Nanobody design against the bacterial ribonuclease VapC

Target sequence: MRARVVLADTGPLYAAVDPDDQYHARARAELDLLARQEIGVAVAYPTFAEAYTLVLYRLGSRRAVRFGQELLAGAALLNPSLQDYRQALARLGAHADLPMSLFDAVASVLAERLHLEVWTYDEHFRVLGTPLWRPREK

Starting nanobody, numbered sequentially along the chain: QVKLEESGGGLVQAGGSLRLSCAASGSTLFISSVGWFRQAPGKEREFVADIRLVGGSIYYADSVKGRFTIYRDNYKNTVYLQMNSLKPEDTAVYYCNALYPLKGARYWGQGTQVTVSS

A model of the two together, with the target as the first chain:
């Protein structure tokens, strides 16, 4: 059976491990739903680095190292190509008024190339036309 | 990787009680639920109960409602299954499982035997 994955953005990943985050309960419920649907989590390496850094700043180094170790053990880590970065910068240039990070633009390009939906709470992905994963009621 | 260790199985008379324990260790940060399945000889593995680790929602199979209680001890990172009013048809190997979202998969323990004599 072909493994199905969503490409996770920093927002849900961080929210899942910070009990004080406003999206904590939602992120954990969405992880449970993904798991029950047998859908795994992929993370682009730039997103992994960004999420690790946010956990480090907000929750400290011990929590950040554990977070990184568990992502490496459990998630599919995906390395964008040079061409993915070139396409991401072209898109950012075409939408110069959009305050979207290079991390997010690369994730959008990668998701399109690999036919993945993005798991995110960031509206900017919608402006780029990126397919988004949304909870489905069961 | 998630490691699950069951304990508390054994031989008990019909009408008696047992408490199973499942201790989780390793990559536990993202576990979404922990629960129990059982498998009697010659039968398919069947769901018994689980508990969602955030929110605390609890679910039981109809065959055990009112007799079994699942609960969590956050201090010990352990989930328990209290089994009361045991019947011979409860005889099975009981498996702890953890639902691990990153891989969209369940992790399983080695199992603990529960035998209920008439």
């Amino acid at each position: 059976m072909r493994a199905r994955v969503v490409l996770a953005d920093t927002g849900p990943l961080y929210a899942a491990v910070d009990p004080d985050d406003q999206y904590h309960a939602r992120a954990r419920a969405e992880l449970d739903l993904l798991a029950r649907q047998e859908i795994g989590v992929a993370v682009a390496y730039p997103t992994f680095a960004e999420a690790y850094t946010l956990v480090l700043y907000r929750l400290g180094s011990r929590r950040a190292v554990r977070f990184g170790q568990e992502l490496l053990a459990g998630a599919a880590l995906l390395n964008p190509s040079l061409q993915d970065y070139r396409q991401a910068l072209a898109r950012l240039g075409a939408h110069a008024d959009l305050p979207m990070s290079l991390f997010d633009a690369v994730a959008s390009v990668l998701a399109e190339r690999l036919h993945l939906e993005v798991w995110t709470y960031d509206e900017h992905f919608r402006v780029l036309g990126t397919p988004l994963w949304r909870p489905r009621e069961k | 990787q998630v490691k699950l260790e069951e304990s508390g199985g054994g031989l008990v008379q019909a009408g008696g009680s047992l408490r199973l324990s499942c201790a989780a260790s390793g990559s536990t940060l993202f576990i979404s639920s922990v629960g129990w399945f059982r498998q009697a000889p010659g039968k398919e593995r069947e769901f018994v109960a689980d508990i969602r680790l955030v929110g605390g929602s609890i679910y039981y199979a109809d065959s055990v409602k009112g007799r079994f209680t699942i609960y969590r001890d956050n201090y010990k990172n352990t989930v328990y299954l209290q089994m009361n009013s045991l019947k011979p048809e409860d005889t099975a190997v009981y498996y702890c499982n953890a639902l691990y979202p990153l891989k969209g998969a369940r992790y399983w323990g080695q199992g603990t035997q529960v035998t209920v004599s008439s």

All structures and binding effects here come from computational prediction, and none is measured.

1. The first design makes Pro101→Gly in CDR3, where the proline rests against target Leu31 and Ala35. Predicted binding is stronger, and this becomes the working design. Glycine only grazes the target, but binder Tyr100 gains a hydrogen bond to target Glu70. A more flexible backbone may let the loop settle better.

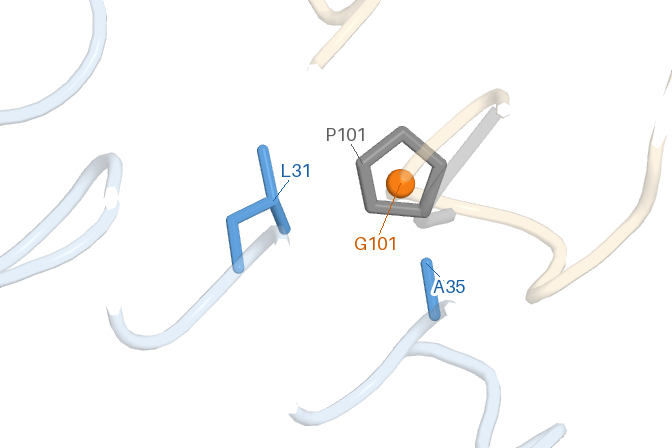
Pro101→Gly beside target Leu31 and Ala35, with the old side chain gray, the new one orange and target residues blue. Dashes in these pictures mark polar contacts in a single prediction; the discussion ignores those that don't recur across predictions.

2. Phe30→Ile and Leu99→Ile come together. Phe30, in CDR1, lies against target Val17, Leu31, Phe67, Glu70 and Leu71, while Leu99, in CDR3, touches target Ala35 and Arg36. The pair is expected to reduce affinity greatly and is dropped. No reliable complex emerges. Isoleucine may underfill the ring's largely hydrophobic site, though the two mutations cannot be separated.

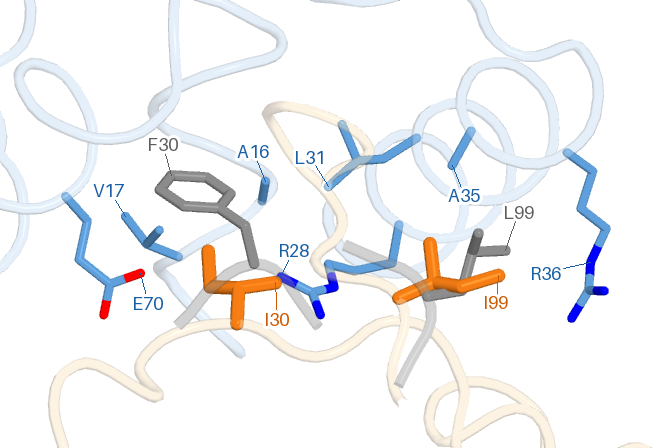
Phe30→Ile and Leu99→Ile, overlaid on the earlier pose, near target Val17, Leu31, Ala35 and Arg36.

3. Ser32→Val replaces a CDR1 hydroxyl that hydrogen-bonds to target Asp32. Predicted binding is about the same, so serine stays. Valine packs against target Leu31 and Asp32, and binder Val54 gains contact with target His24 and Ala25. The added packing may offset the lost bond.

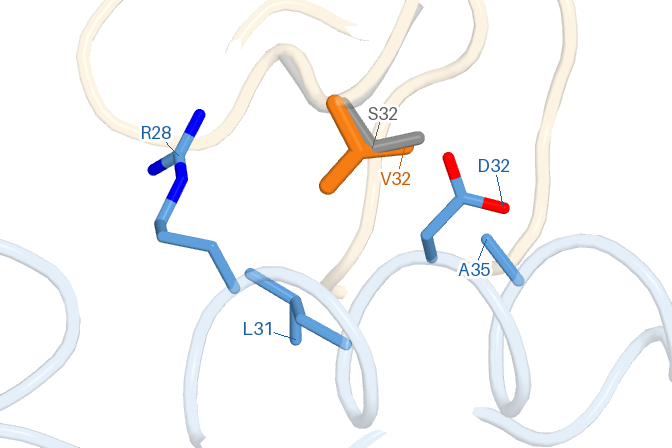
Ser32→Val with target Arg28, Leu31, Asp32 and Ala35.

4. Thr28→Glu alters a CDR1 residue that hydrogen-bonds to target Arg66 and, through the backbone, to target Glu70. Predicted binding is weaker, and threonine is kept. The glutamate forms a salt bridge with Arg66 but also sits close to Glu70, which loses its bond to binder Tyr100. Repulsion between the acids probably helps cancel the benefit of the bridge.

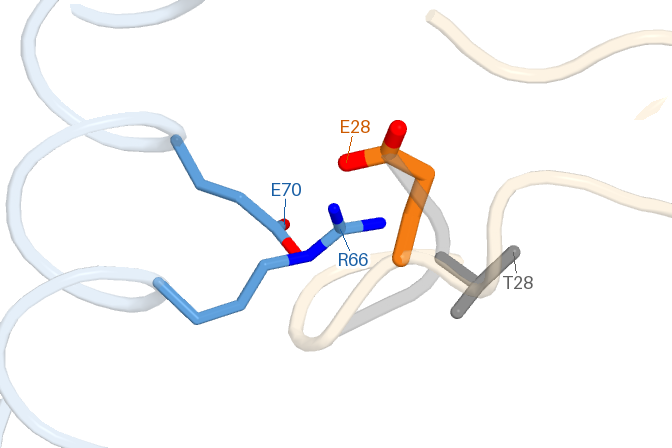
Thr28→Glu with target Arg66 and Glu70.

5. Ser27→Arg puts a long, positive side chain in place of a CDR1 serine that touches target Glu70. It is expected to reduce affinity sharply and is not retained. The nanobody cannot be placed with confidence, so no contacts explain the loss. An acid nearby evidently does not guarantee a useful salt bridge.

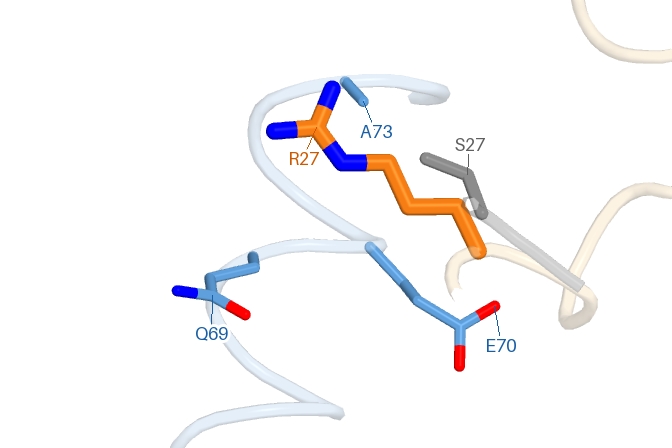
Ser27→Arg near target Gln69, Glu70 and Ala73.

6. This design combines Leu29→Ile in CDR1 with Gly104→Ala in CDR3. Leu29 packs against target Val17, Phe67 and Glu70 and makes backbone hydrogen bonds to target Arg28 and Glu70; Gly104 skims target Ala35 and Glu38 through Gly40. The pair is expected to enhance affinity, and both join the working design. Ile29 keeps the backbone bonds and lies against target Arg66 and Glu70, while Ala104 packs on Ala35 and Glu38. The added methyl may fill a small gap, but either mutation could be responsible.

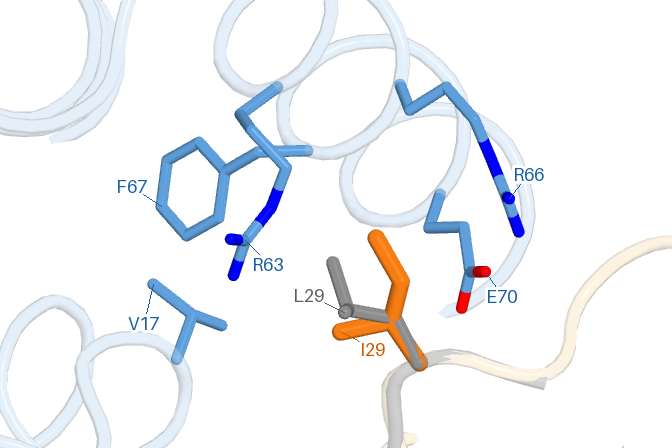
Leu29→Ile with target Val17, Arg63, Arg66, Phe67 and Glu70.

7. Ser32→Phe swaps the hydroxyl bonded to target Asp32 for an aromatic ring. Predicted binding is much weaker, so serine remains. The ring contacts target Arg28, Leu31 and Asp32 without a hydrogen bond. Valine gave up that bond at no net cost, which makes excess bulk against this helix the likelier problem.

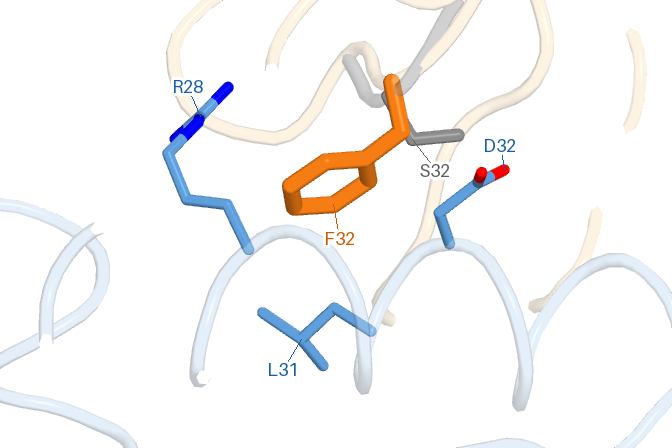
Ser32→Phe with target Arg28, Leu31 and Asp32.

8. Ser27→Tyr enlarges the residue resting on target Glu70. Expected affinity is essentially unchanged, and the mutation is left out. Tyrosine keeps that contact and also reaches target Ala73. A large side chain seems to fit here, so size alone is unlikely to explain the arginine result.

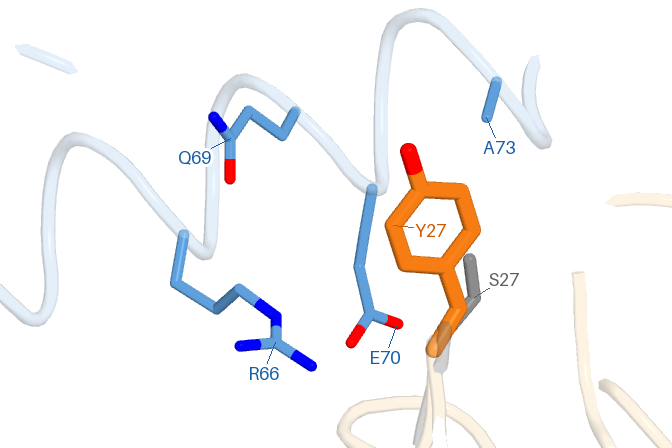
Ser27→Tyr near target Arg66, Gln69, Glu70 and Ala73.

9. Gly26→Ser adds a side chain to a CDR1 position that only brushes target Glu70. The result is weaker predicted binding, and glycine is kept. Serine makes no consistent target contact, although binder Ile29 and Tyr100 pick up packing on target Val17 and Gly74, respectively. These contacts do not account for the loss; the loop may need a backbone shape that glycine adopts more easily.

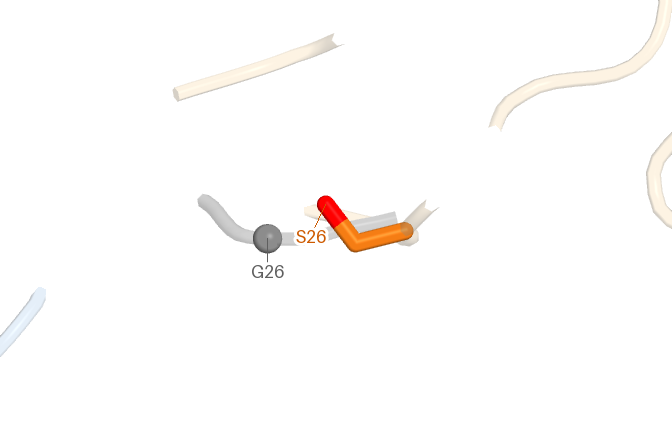
Gly26→Ser, with no target residue close enough to draw.

10. Arg52→Ser shortens a CDR2 residue that forms a salt bridge with target Asp32 while lying against the like-charged target Arg36. This is expected to reduce affinity, so arginine stays. Serine scarcely reaches Asp32. Losing that partner apparently outweighs any relief from repulsion.

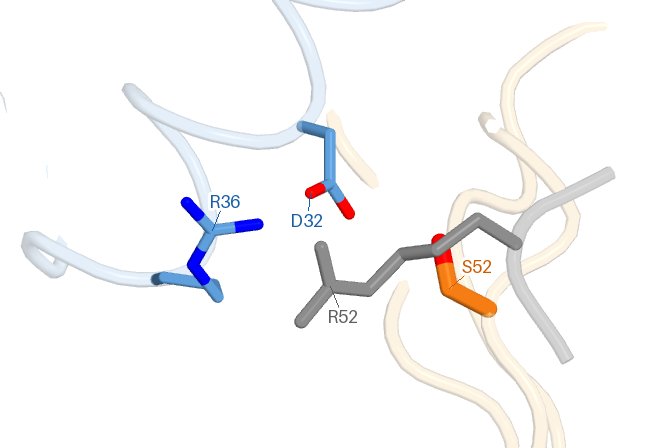
Arg52→Ser with target Asp32 and Arg36.

11. Ser27→Asn offers an amide where serine meets target Glu70. Predicted binding holds roughly level, and the working design keeps serine. Asparagine makes the same contact and adds none. With tyrosine also tolerated, arginine's charge is a plausible, though unproven, source of its penalty.

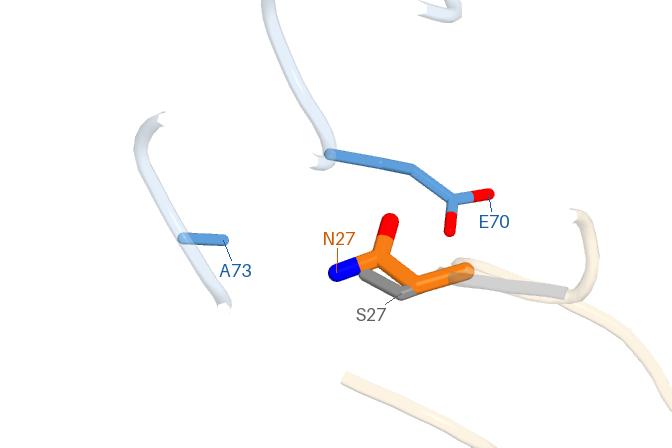
Ser27→Asn near target Glu70 and Ala73.

12. Ser33→Thr in CDR1 is paired with Tyr100→Met in CDR3. Ser33 hydrogen-bonds to target Arg36, and Tyr100 to target Glu70. Together they make little difference to expected affinity, and neither is adopted. Thr33 bonds to both target Asp32 and Arg36, and binder Lys103 gains a backbone bond to target Gly74, but Met100 loses Glu70 and only grazes target Ala35. Gains and losses may balance.

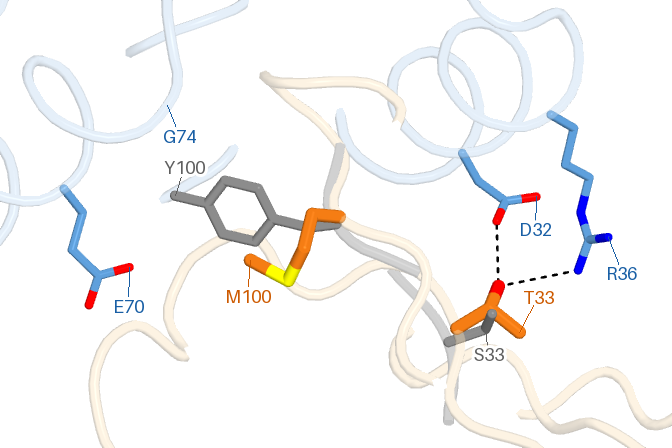
Ser33→Thr and Tyr100→Met with target Asp32, Arg36, Glu70 and Gly74.

13. Arg52→Gln removes the charge that pairs with target Asp32 and sits near target Arg36. Predicted binding is comparable, and arginine is retained. Glutamine packs against Asp32 and hydrogen-bonds to it, and binder Ser33 gains a bond to it too. Set beside the serine result, this suggests that reaching Asp32 with a polar group matters more than carrying a charge.

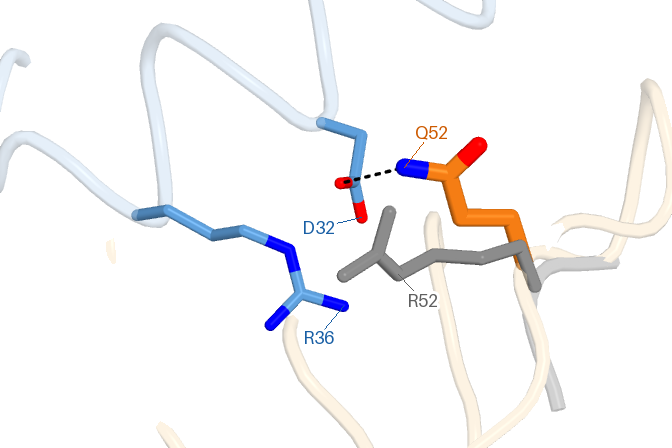
Arg52→Gln with target Asp32 and Arg36.

14. Leu53→Trp changes a CDR2 residue that has no lasting contact with the target. Predicted binding is stronger, and Trp53 enters the working design. The ring only just touches target Arg28, while binder Phe30 gains a backbone hydrogen bond to target Glu70. The benefit may be indirect, through the seating of neighboring CDR1.

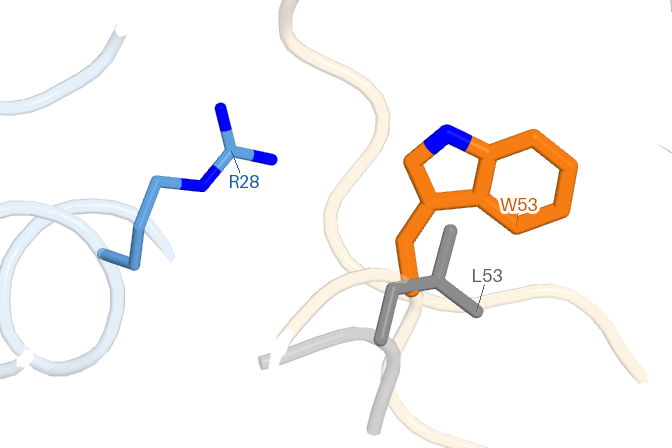
Leu53→Trp near target Arg28.

15. Arg52→Trp comes with Gly101→Pro, which restores the starting residue. Arg52 bridges to target Asp32, and Gly101 lightly touches target Leu31, Ala35, Ile39 and Val41. Predicted binding is far weaker, and both are discarded. The modelled complex is too uncertain to show contacts. Proline undoes an earlier gain, and tryptophan may fit poorly between target Asp32 and Arg36, but their shares of the loss are unknown.

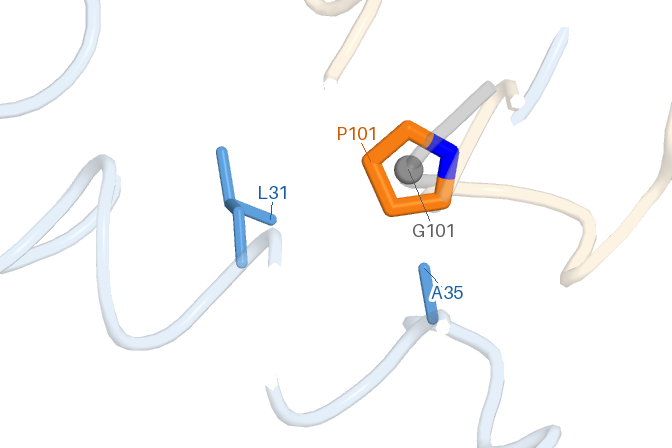
Gly101→Pro beside target Leu31 and Ala35.

16. Leu102→Lys changes a CDR3 residue that packs against target Val41, Leu71 and Gly74 and forms a backbone-to-backbone hydrogen bond with Val41, on a target strand. A large reduction in affinity is expected, so leucine stays. The prediction settles on no dependable binding arrangement. Burying a charge in this nonpolar site would probably be costly.

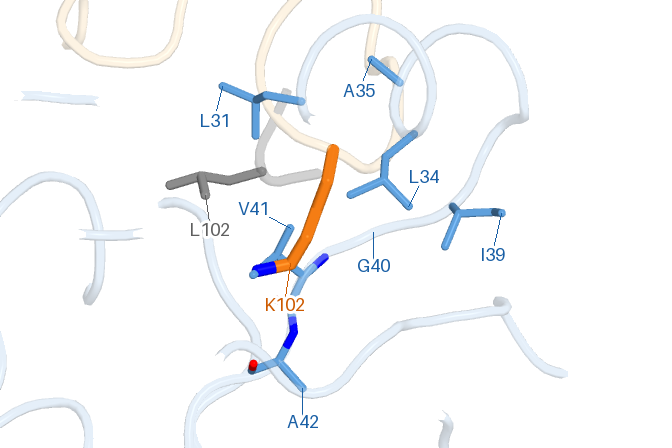
Leu102→Lys, overlaid on the earlier pose, near target Leu31, Leu34, Ala35, Ile39 and Val41.

17. Lys103→Ser trims a CDR3 side chain that lies against target Gly74. The mutation is expected to enhance affinity and is carried into the working design. Serine makes only faint contact with target Gly40 and Gly74, so new contacts do not explain the gain. Shedding a flexible, charged side chain that has no salt-bridge partner may help.

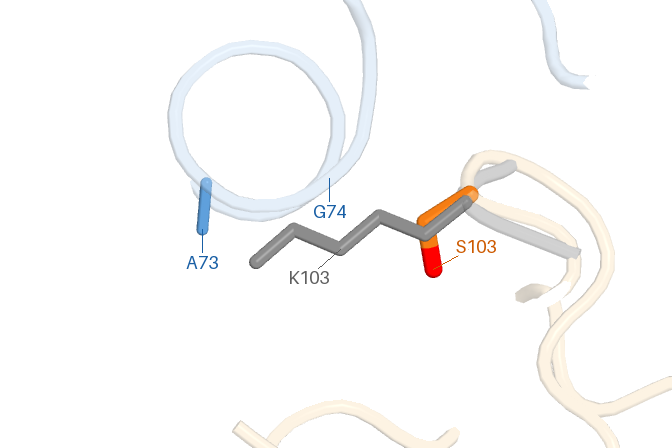
Lys103→Ser near target Ala73 and Gly74.

18. Ile29→Leu, a return to the starting residue, accompanies Leu102→Phe. Ile29 touches target Val17, Arg66 and Glu70, and Leu102 touches target Val41, Leu71 and Gly74. Predicted binding becomes much weaker, and neither is kept. Leu29 makes the same contacts as isoleucine. Phe102 keeps the backbone bond to Val41 and also reaches target Leu13, Leu31 and Ala75, while binder Phe30 loses target Leu71 and gains target Ala16. The larger ring may crowd the site it shares with Phe30, although this design does not isolate its effect.

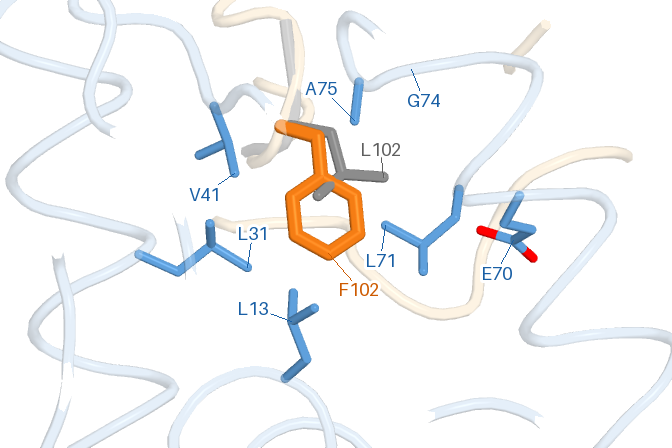
Leu102→Phe with target Leu13, Leu31, Val41, Leu71, Gly74 and Ala75.

Design 17 is the best overall, carrying Leu29→Ile, Leu53→Trp, Pro101→Gly, Lys103→Ser and Gly104→Ala. Its complex is modelled with confidence, and its predicted binding is far stronger than the starting nanobody's.

Final sequence: QVKLEESGGGLVQAGGSLRLSCAASGSTIFISSVGWFRQAPGKEREFVADIRWVGGSIYYADSVKGRFTIYRDNYKNTVYLQMNSLKPEDTAVYYCNALYGLSAARYWGQGTQVTVSS

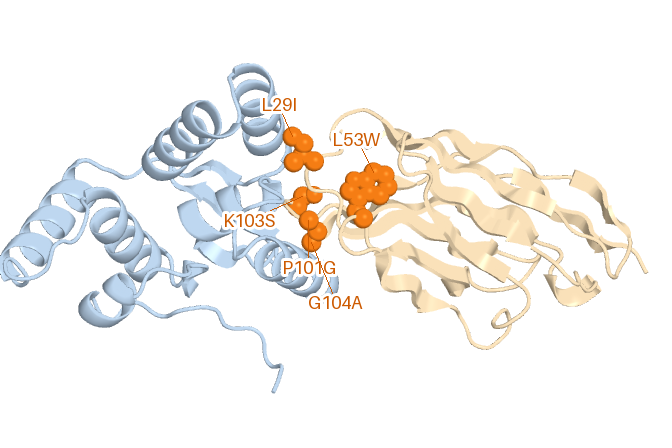
The final complex, with the target pale blue, the nanobody pale orange and side chains that differ from the start as orange spheres.

Against VapC, the predictions favor two hydrophobic anchors: binder Phe30 against target Val17, Leu31, Phe67 and Leu71, and binder Leu102 against target Val41, Leu71 and Gly74. Backbone hydrogen bonds secure them, from CDR1 to target Arg28 and Glu70 and from Leu102 to Val41. Polar partners meet the neighboring charges, with binder Ser32 and Arg52 at target Asp32, binder Ser33 and Asp50 at target Arg36, and binder Tyr100 at target Glu70. Position 52 appears to need a long polar side chain, such as arginine or glutamine.

Elsewhere on the binder, the predictions favor glycine at 26 and 101, a small residue at 32, tryptophan at 53, serine at 103, and Ile29 together with Ala104. They disfavor arginine at 27, glutamate at 28, phenylalanine at 32, serine at 52 and lysine at 102. Every design that alters an anchor has much weaker predicted binding, though only Leu102→Lys is tested alone, so both anchors are best left as they are.